# Tuning a Minibinder for a Bacterial Response Regulator

The target is a response regulator transcription factor from Actinomycetota, and the sequence used here may cover just one domain.

Target sequence: MPSLRALVCDDYSMVRETIRPLLVEAGFEIIREATLATEAISLAELTQPDVIVLDLSLPGMSGLQAIPILKLVSPRSTVIVFSAYDIWRDACVDAGASTYVDKGDLEALSDVLCRVATKGPVGRITP

Starting binder, 66 residues: SLKELFREFKESGLTEEGKDKLIEEATKILEEAIKEEGDEERRRVFEYLLIGIKFVAERLVKKAQQ

Computed backbone of the complex, before any changes:
């Protein structure tokens, strides 16, 4: 199977550092990090990650604004919004996010990451 | 840094002793960050991480034992 790729976009290094072990545990072998939504968009286009863990409260372009652009440049990526602001849950899903996870619930994040990792490459044909 | 603490934890074999050390050191880092943080949102995120670090460390030990 091809290596699983993840992108984490959050401007707080301690959040990214806490999430990284969960990504490794779930089976993501290639992990990229961004602190700006524009950087995340460029990296997503370049690397076509399987999962994007996206914060909403980013300097400059917000994470909410980034969601439809991420889906455009990397349409196969699972976009997980990881935020402390539950009020934006419905707006994120409407914008194209696959799911919303509250930053207070790392167990939920771990569960979603494991589900993404077990889906395998899109388009695989088995006889 | 938290990144360095997790690296040391992994390199030490993901043991119960390593877990306790990671949690102790990560707690010190996060409690200091919470204490010095004036922004309520950022302080709340750090408080979430303080709880989450224990979950992450415990999960890594449990998986290593399987």
């Amino acid at each position: 199977m091809p290596s699983l790729r993840a992108l984490v976009c959050d401007d707080y290094s301690m959040v990214r550092e806490t999430i990284r072990p969960l990504l490794v545990e779930a089976g993501f072998e290639i992990i990229r990090e961004a602190t700006l939504a524009t950087e995340a968009i460029s990296l997503a286009e370049l690397t076509q990650p399987d999962v994007i863990v996206l914060d909403l409260s980013l300097p400059g372009m917000s994470g909410l604004q980034a969601i439809p652009i991420l889906k455009l440049v990397s349409p196969r990526s699972t976009v997980i919004v990881f935020s402390a602001y539950d009020i934006w849950r419905d707006a994120c899903v409407d914008a194209g996010a696959s799911t919303y996870v509250d930053k207070g619930d790392l167990e939920a994040l771990s569960d979603v990451l494991c589900r993404v990792a077990t889906k395998g490459p899109v388009g695989r044909i088995t006889p | 840094s938290l990144k360095e603490l997790f690296r040391e934890f992994k390199e030490s074999g993901l043991t119960e002793e390593g877990k306790d050390k990671l949690i102790e050191e990560a707690t010190k880092i996060l409690e200091e960050a919470i204490k010095e943080e004036g922004d309520e949102e950022r302080r709340r995120v750090f408080e979430y991480l303080l709880i989450g670090i224990k979950f992450v460390a415990e999960r890594l030990v449990k998986k290593a034992q399987q």

The target's site combines helices and loops. Its helices offer nonpolar side chains such as Met14, Val15, Pro21, Leu22 and Leu106, alongside acidic Glu17, Glu25 and Glu107. Its loops contribute Tyr12, Tyr85 and the stretch from Lys103 to Asp105. The starting binder meets this surface mainly through its third helix, with help from its first.

All structures and outcomes here are computed predictions, untested by experiment. Each round makes one or more swaps in the baseline, the best binder design so far, and is judged against it.

## Round 1: Phe46Arg

Phe46, in the binder's third helix, rests against target Met14. What happens when arginine replaces it?

Result: The swap is predicted to diminish binding sharply, and the baseline stays. No reliable binding arrangement emerges, perhaps because a long, charged side chain suits the nonpolar methionine poorly.

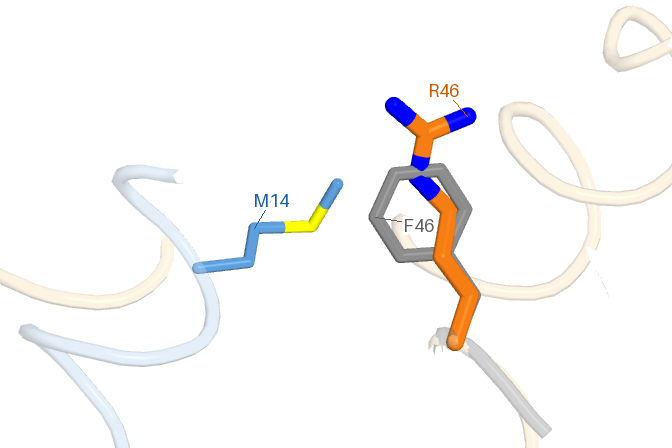
Phe46Arg beside target Met14, with the old side chain in gray, the new one in orange and target residues in blue. The close-ups each come from a single predicted structure, whose polar contacts are dashed; the text follows the consensus of the predictions, so the two can differ.

## Round 2: Arg44Lys

Arg44, also in the binder's third helix, only grazes target Ala84 and Tyr85. Does lysine make a difference?

Result: The change is predicted to be harmless but no improvement, so it is not kept. Lys44 has no consistent target contact, suggesting a peripheral position.

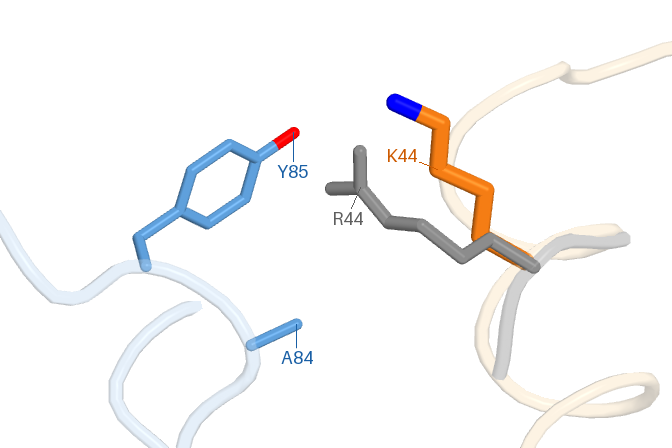
Arg44Lys with target Ala84 and Tyr85.

## Round 3: Leu49Phe

Leu49, on the binder's third helix, nestles against target Met14, Val15 and Thr18. How does phenylalanine fare there?

Result: It is expected to hurt badly, and leucine stays. The binder can no longer be placed with confidence. Both residues are hydrophobic, so size or shape probably matters here.

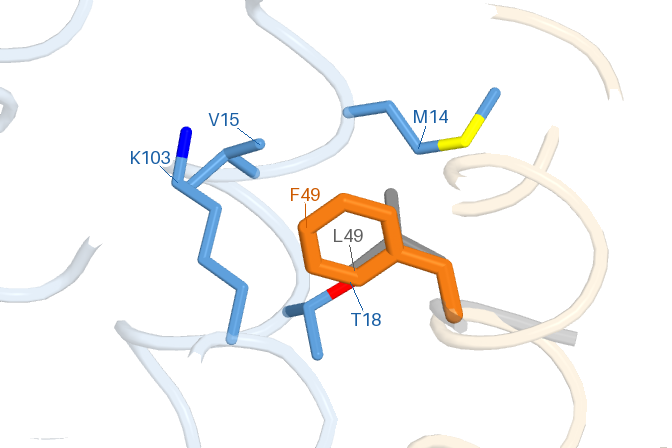
Leu49Phe with target Met14, Val15, Thr18 and Lys103.

## Round 4: Gly52Asn

Gly52, in the binder's third helix, lightly brushes target Leu106. What does asparagine do in its place?

Result: The swap is predicted to boost binding and enters the baseline. Asn52 lies against target Leu106 and hydrogen-bonds to the backbone of Gly104 and Leu106. Its amide likely supplies an anchor that glycine, with no side chain, cannot. Elsewhere, binder Ala33 gains contact with target Met14, while binder Lys63 loses its salt bridge to target Glu25.

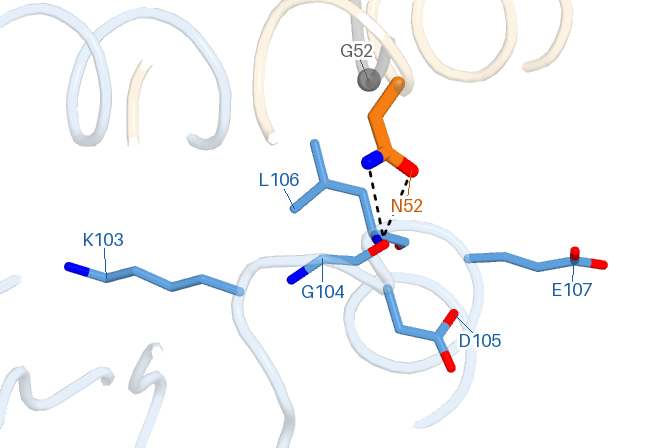
Gly52Asn with target residues Lys103 through Glu107.

## Round 5: Arg42Glu

Arg42, early in the binder's third helix, leans on target Tyr12. What follows if glutamate reverses its charge?

Result: A large loss of binding is predicted, with no dependable pose, and the swap is dropped. The target's nearby Asp11 may repel the new negative charge.

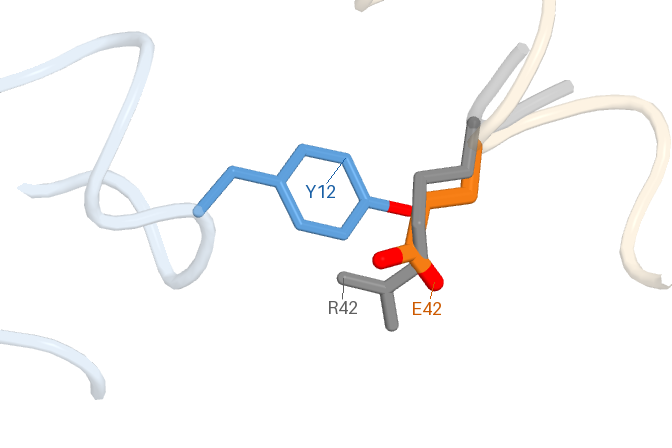
Arg42Glu beside target Tyr12.

## Round 6: Phe55Lys

Phe55, on the binder's third helix, covers target Leu106, Glu107 and Ser110. How does lysine compare?

Result: Lysine is predicted to be very harmful, so the baseline stands. The binder's placement becomes uncertain. Any attraction to target Glu107 apparently cannot make up for losing a broad nonpolar ring.

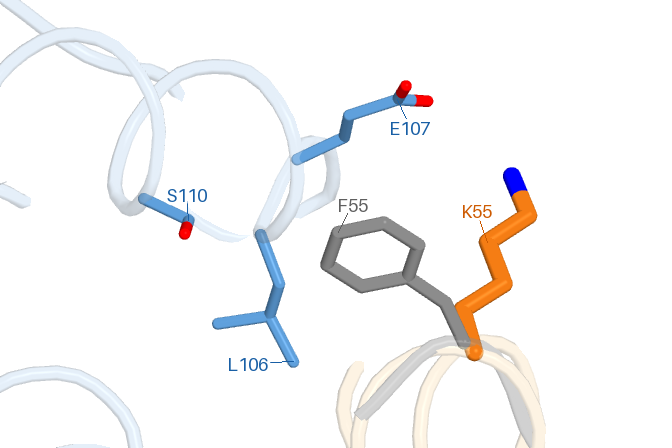
Phe55Lys with target Leu106, Glu107 and Ser110.

## Round 7: Leu49His and Phe55Leu

Binder Leu49 touches target Met14, Val15 and Thr18, while binder Phe55 touches target Leu106, Glu107 and Ser110. What if they become histidine and leucine, respectively?

Result: The pair is expected to hurt greatly, and neither swap is kept. No convincing complex forms. Histidine brings polarity to a largely nonpolar patch and leucine offers less surface than phenylalanine, so either could be responsible.

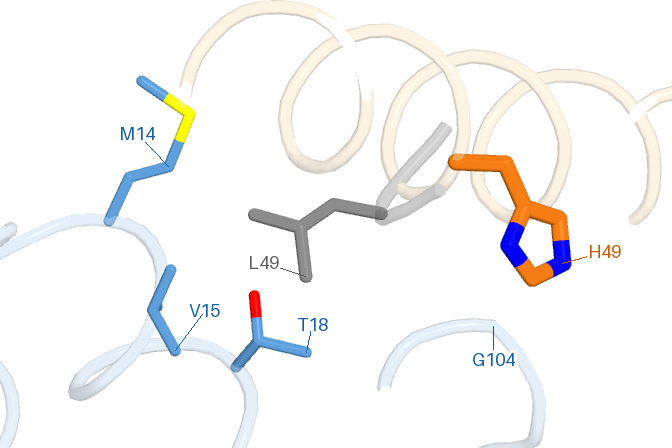
Leu49His with target Met14, Val15, Thr18 and Gly104.

## Round 8: Tyr48Trp and Leu60Val

On the binder's third helix, Tyr48 meets target Ala84, Lys103 and Gly104, and Leu60 meets target Pro21 and Glu25. What comes of enlarging the first to tryptophan and shortening the second to valine?

Result: Together they are predicted to diminish binding severely, leaving no trustworthy pose, and both are discarded. Tryptophan might crowd the target's loops or valine might fall short of its partners, but their effects cannot be separated.

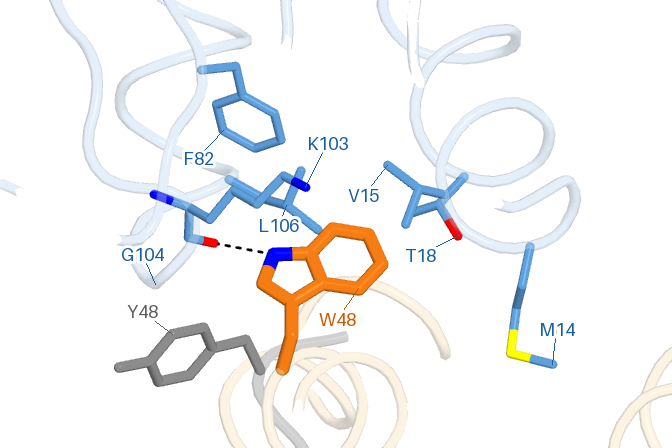
Tyr48Trp with target residues including Phe82, Lys103 and Gly104.

## Round 9: Ala33Ile and Asn52Val

Ala33, in the binder's second helix, touches target Met14. Binder Asn52 hydrogen-bonds to the target backbone at Gly104 and Leu106. How do isoleucine at 33 and valine at 52 perform?

Result: The combination is predicted to be highly harmful and is set aside. The binding arrangement is unresolved. Valine's side chain cannot make asparagine's hydrogen bonds, a plausible cause, though added bulk at 33 may contribute.

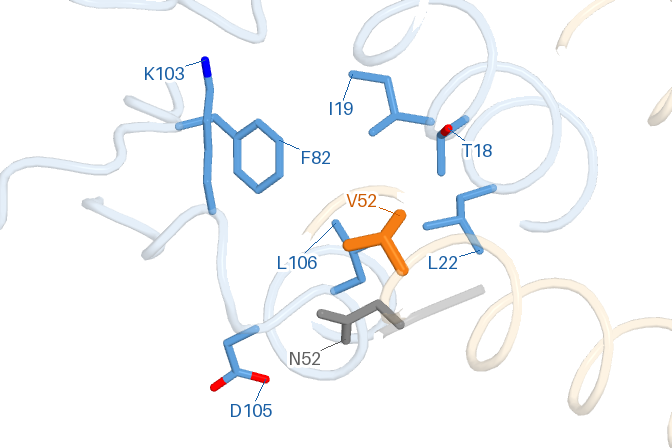
Asn52Val with target residues including Thr18, Leu22, Lys103 and Leu106.

## Round 10: Leu49Gln

Binder Leu49 sits against target Met14, Val15 and Thr18. What is the effect of glutamine here?

Result: Glutamine is expected to hurt considerably, so leucine remains. No clear pose is found. A polar amide is probably a poor match for this mostly hydrophobic patch.

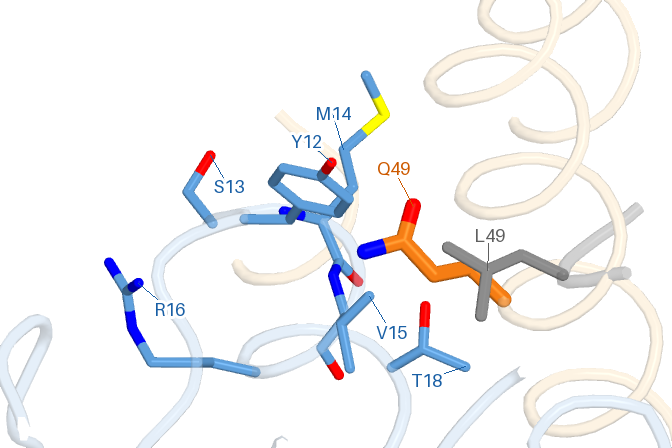
Leu49Gln with target residues including Met14, Val15 and Thr18.

## Round 11: Asn52Leu

Binder Asn52 contacts target Leu106 and bonds to the backbone there and at Gly104. How does leucine, similar in size but nonpolar, compare?

Result: Predicted binding falls steeply, and asparagine stays. The variant has no reliable placement. With no second swap involved, this supports the idea that the benefit at 52 comes from hydrogen bonding more than from filling space.

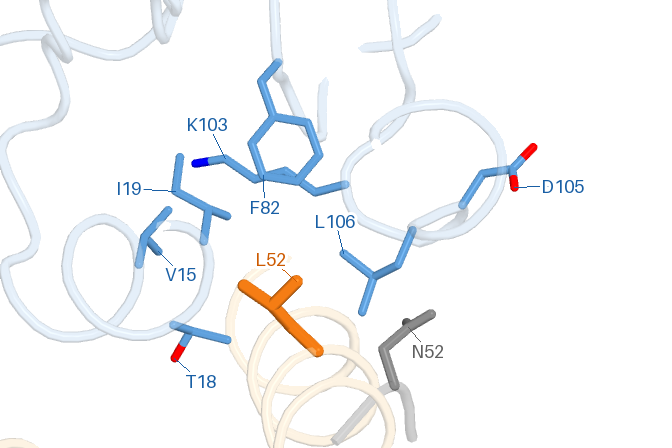
Asn52Leu with target residues including Lys103, Asp105 and Leu106.

## Round 12: Arg59Asp

Arg59, late in the binder's third helix, forms a salt bridge with target Glu25. What does aspartate do here?

Result: The swap is predicted to be very harmful and is not adopted. The complex becomes uncertain, probably because an attractive charge pair gives way to two acids that repel.

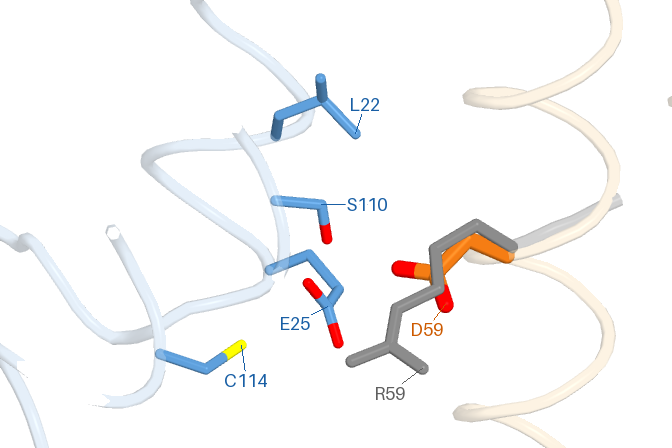
Arg59Asp with target Leu22, Glu25, Ser110 and Cys114.

## Round 13: Arg42Lys and Phe46Ala

Binder Arg42 lies against target Tyr12, and binder Phe46 against target Met14. What happens with lysine at 42 and alanine at 46?

Result: The pair is predicted to boost binding greatly, and both swaps join the baseline. Lys42 keeps the contact with target Tyr12 and adds a salt bridge to Asp11, while binder Ala46 also touches target Tyr12. Binder Glu41 now sits near target Asp55, a potentially unfavorable meeting of like charges. The new salt bridge or a closer fit around the small alanine could explain the gain, but neither swap is tested alone.

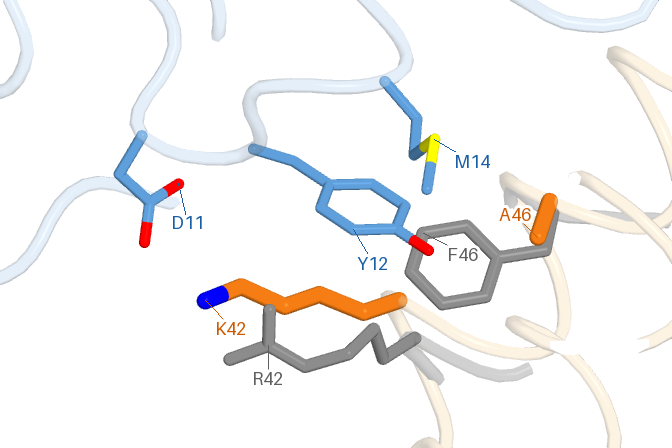
Arg42Lys and Phe46Ala with target Asp11, Tyr12 and Met14.

## Round 14: Leu2Tyr and Leu60Ile

Leu2, in the binder's first helix, touches target Met14 and Glu17 and makes a backbone hydrogen bond to the latter. Binder Leu60 touches target Pro21 and Glu25. How do tyrosine at 2 and isoleucine at 60 fare?

Result: Predicted binding is essentially unchanged, so the baseline holds. Tyr2 keeps both neighbors but hydrogen-bonds to target Thr18 instead, and Ile60 retains only target Pro21.

Binder Tyr48, Val56 and Arg59 gain contacts with target Ala84, Pro21 and Leu22, respectively. Meanwhile, the binder loses Lys3's backbone bond to target Glu17, Lys42's salt bridge to target Asp11 and Ala46's contact with target Tyr12. Gains and losses may simply cancel.

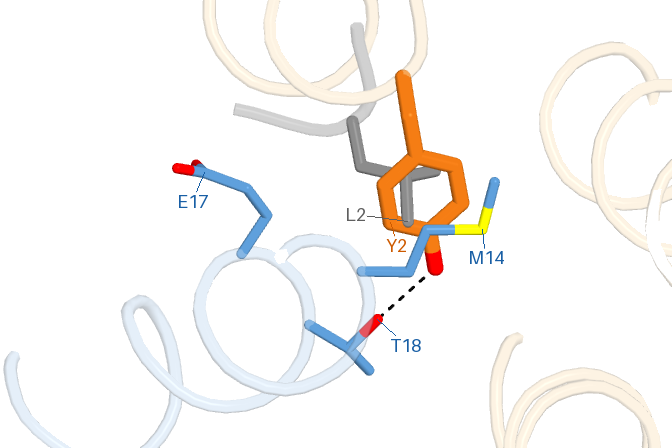
Leu2Tyr with target Met14, Glu17 and Thr18.

## Round 15: Lys3Glu

Lys3, in the binder's first helix, rests on target Glu17 and makes a backbone hydrogen bond to it. What does a switch to glutamate bring?

Result: It is expected neither to help nor to hurt, and is not kept. Glu3 forms a salt bridge with target Arg20, perhaps offset by lying against the like-charged Glu17. The backbone bond is gone, as is binder Ala46's contact with target Tyr12.

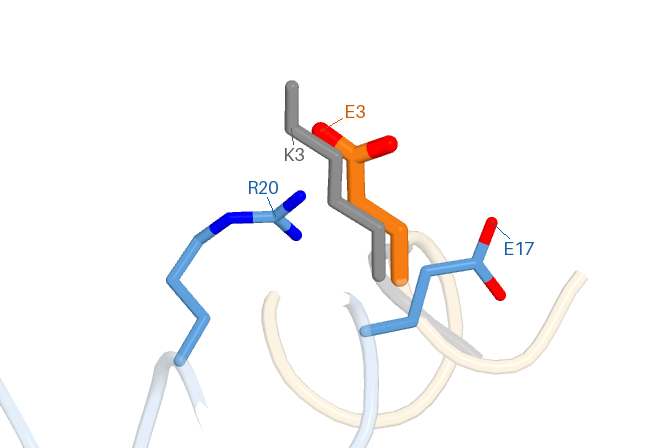
Lys3Glu with target Glu17 and Arg20.

## Round 16: Leu2Arg and Leu49Val

Binder Leu2 contacts target Met14 and Glu17, and binder Leu49 contacts target Met14, Val15 and Thr18. What if they become arginine and valine, respectively?

Result: The swaps are predicted to diminish binding drastically, and both are dropped. No credible pose remains. Valine's shorter reach is a reasonable suspect given the earlier sensitivity at 49, but arginine near target Met14 could also be at fault.

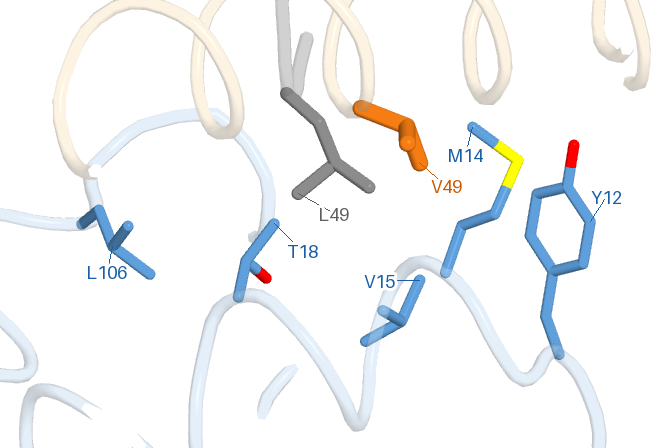
Leu49Val with target Tyr12, Met14, Val15, Thr18 and Leu106.

## Round 17: Phe55Trp

Binder Phe55 lies across target Leu106, Glu107 and Ser110. How does tryptophan fare in its place?

Result: Tryptophan is predicted to be helpful and becomes part of the baseline. Trp55 touches the same target residues, so new partners do not explain the gain. Its larger ring system may cover them more fully.

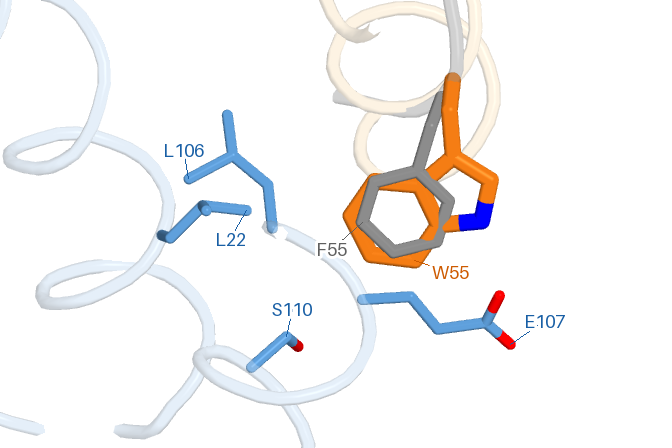
Phe55Trp with target Leu22, Leu106, Glu107 and Ser110.

## Round 18: Glu41Asp

Glu41, in the binder's third helix, hydrogen-bonds to target Ser57, touches Tyr85 and sits near the acidic Asp55. What does shortening it to aspartate do?

Result: The predicted effect is neutral, and glutamate stays. Asp41 avoids target Asp55 and moves its hydrogen bond from target Ser57 to Tyr85, which it still touches. This appears to be an even trade.

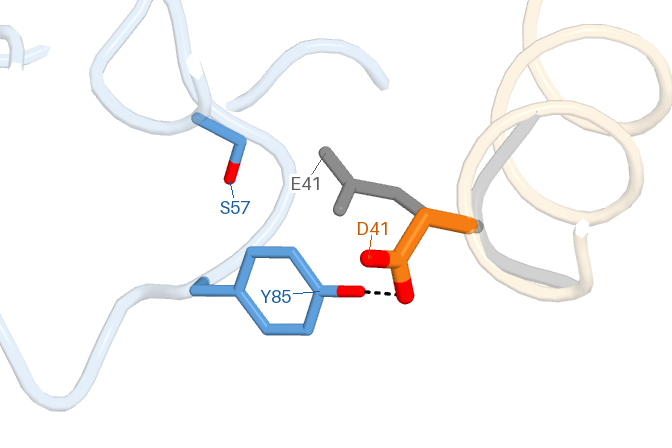
Glu41Asp with target Ser57 and Tyr85.

## Round 19: Lys3Asn

Binder Lys3 touches target Glu17 and bonds to it through the backbone. Does uncharged asparagine change matters?

Result: The swap is predicted to be harmless, with no gain, and is left out. Asn3 preserves both interactions, suggesting that lysine's charge matters little here.

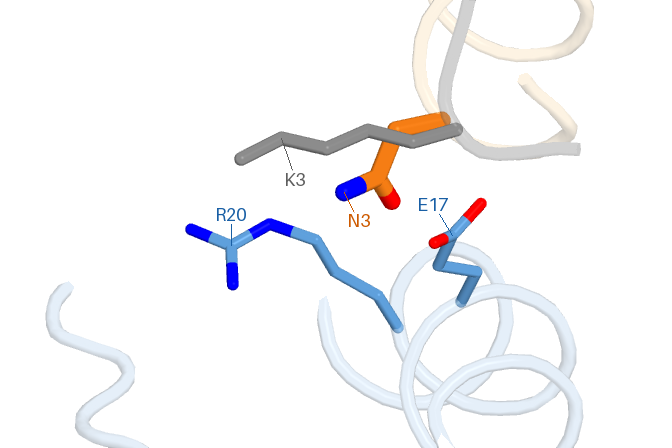
Lys3Asn with target Glu17 and Arg20.

## The best design

Final sequence: SLKELFREFKESGLTEEGKDKLIEEATKILEEAIKEEGDEEKRRVAEYLLINIKWVAERLVKKAQQ

The best design comes from round 17 and carries Arg42Lys, Phe46Ala, Gly52Asn and Phe55Trp. It is predicted to bind far better than the start, with a confidently modelled interface. In that model, binder Lys63 again forms a salt bridge with target Glu25. Binder Lys42's bridge to target Asp11 and Ala46's contact with target Tyr12 are absent, so neither seems a firm explanation for round 13.

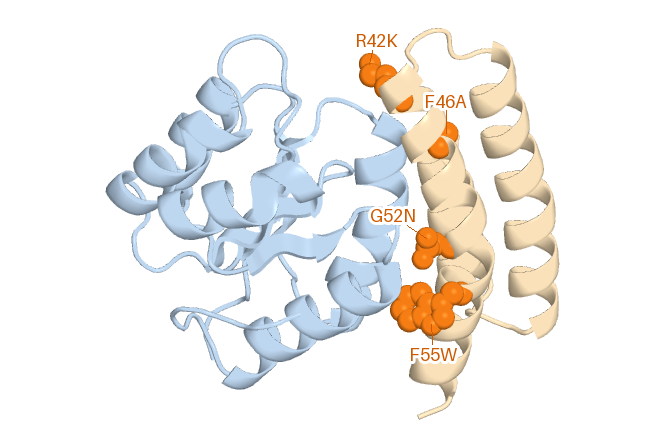
The final complex, with the target in pale blue, the binder in pale orange and side chains that differ from the start as orange spheres.

## What this target wants from a binder

The predictions favor an interface carried by the binder's third helix. At its center, they prefer leucine at 49 against target Met14, Val15 and Thr18, and asparagine at 52 to bond with the target backbone at Gly104 and Leu106. Position 55 does best with a large aromatic, especially tryptophan, over target Leu106, Glu107 and Ser110.

On either side, they favor positive residues at 42, by target Tyr12 and Asp11, and at 59, opposite target Glu25. Lysine at 42 with a small alanine at 46 is the best pairing tried. Binder positions 3, 41 and 44 tolerate the swaps tested.

The predictions argue against acids at binder positions 42 and 59, arginine at 46, aromatic or polar residues at 49, branched hydrophobic residues at 52 and lysine at 55. Tryptophan at 48 with valine at 60 is also disfavored, though only as a pair.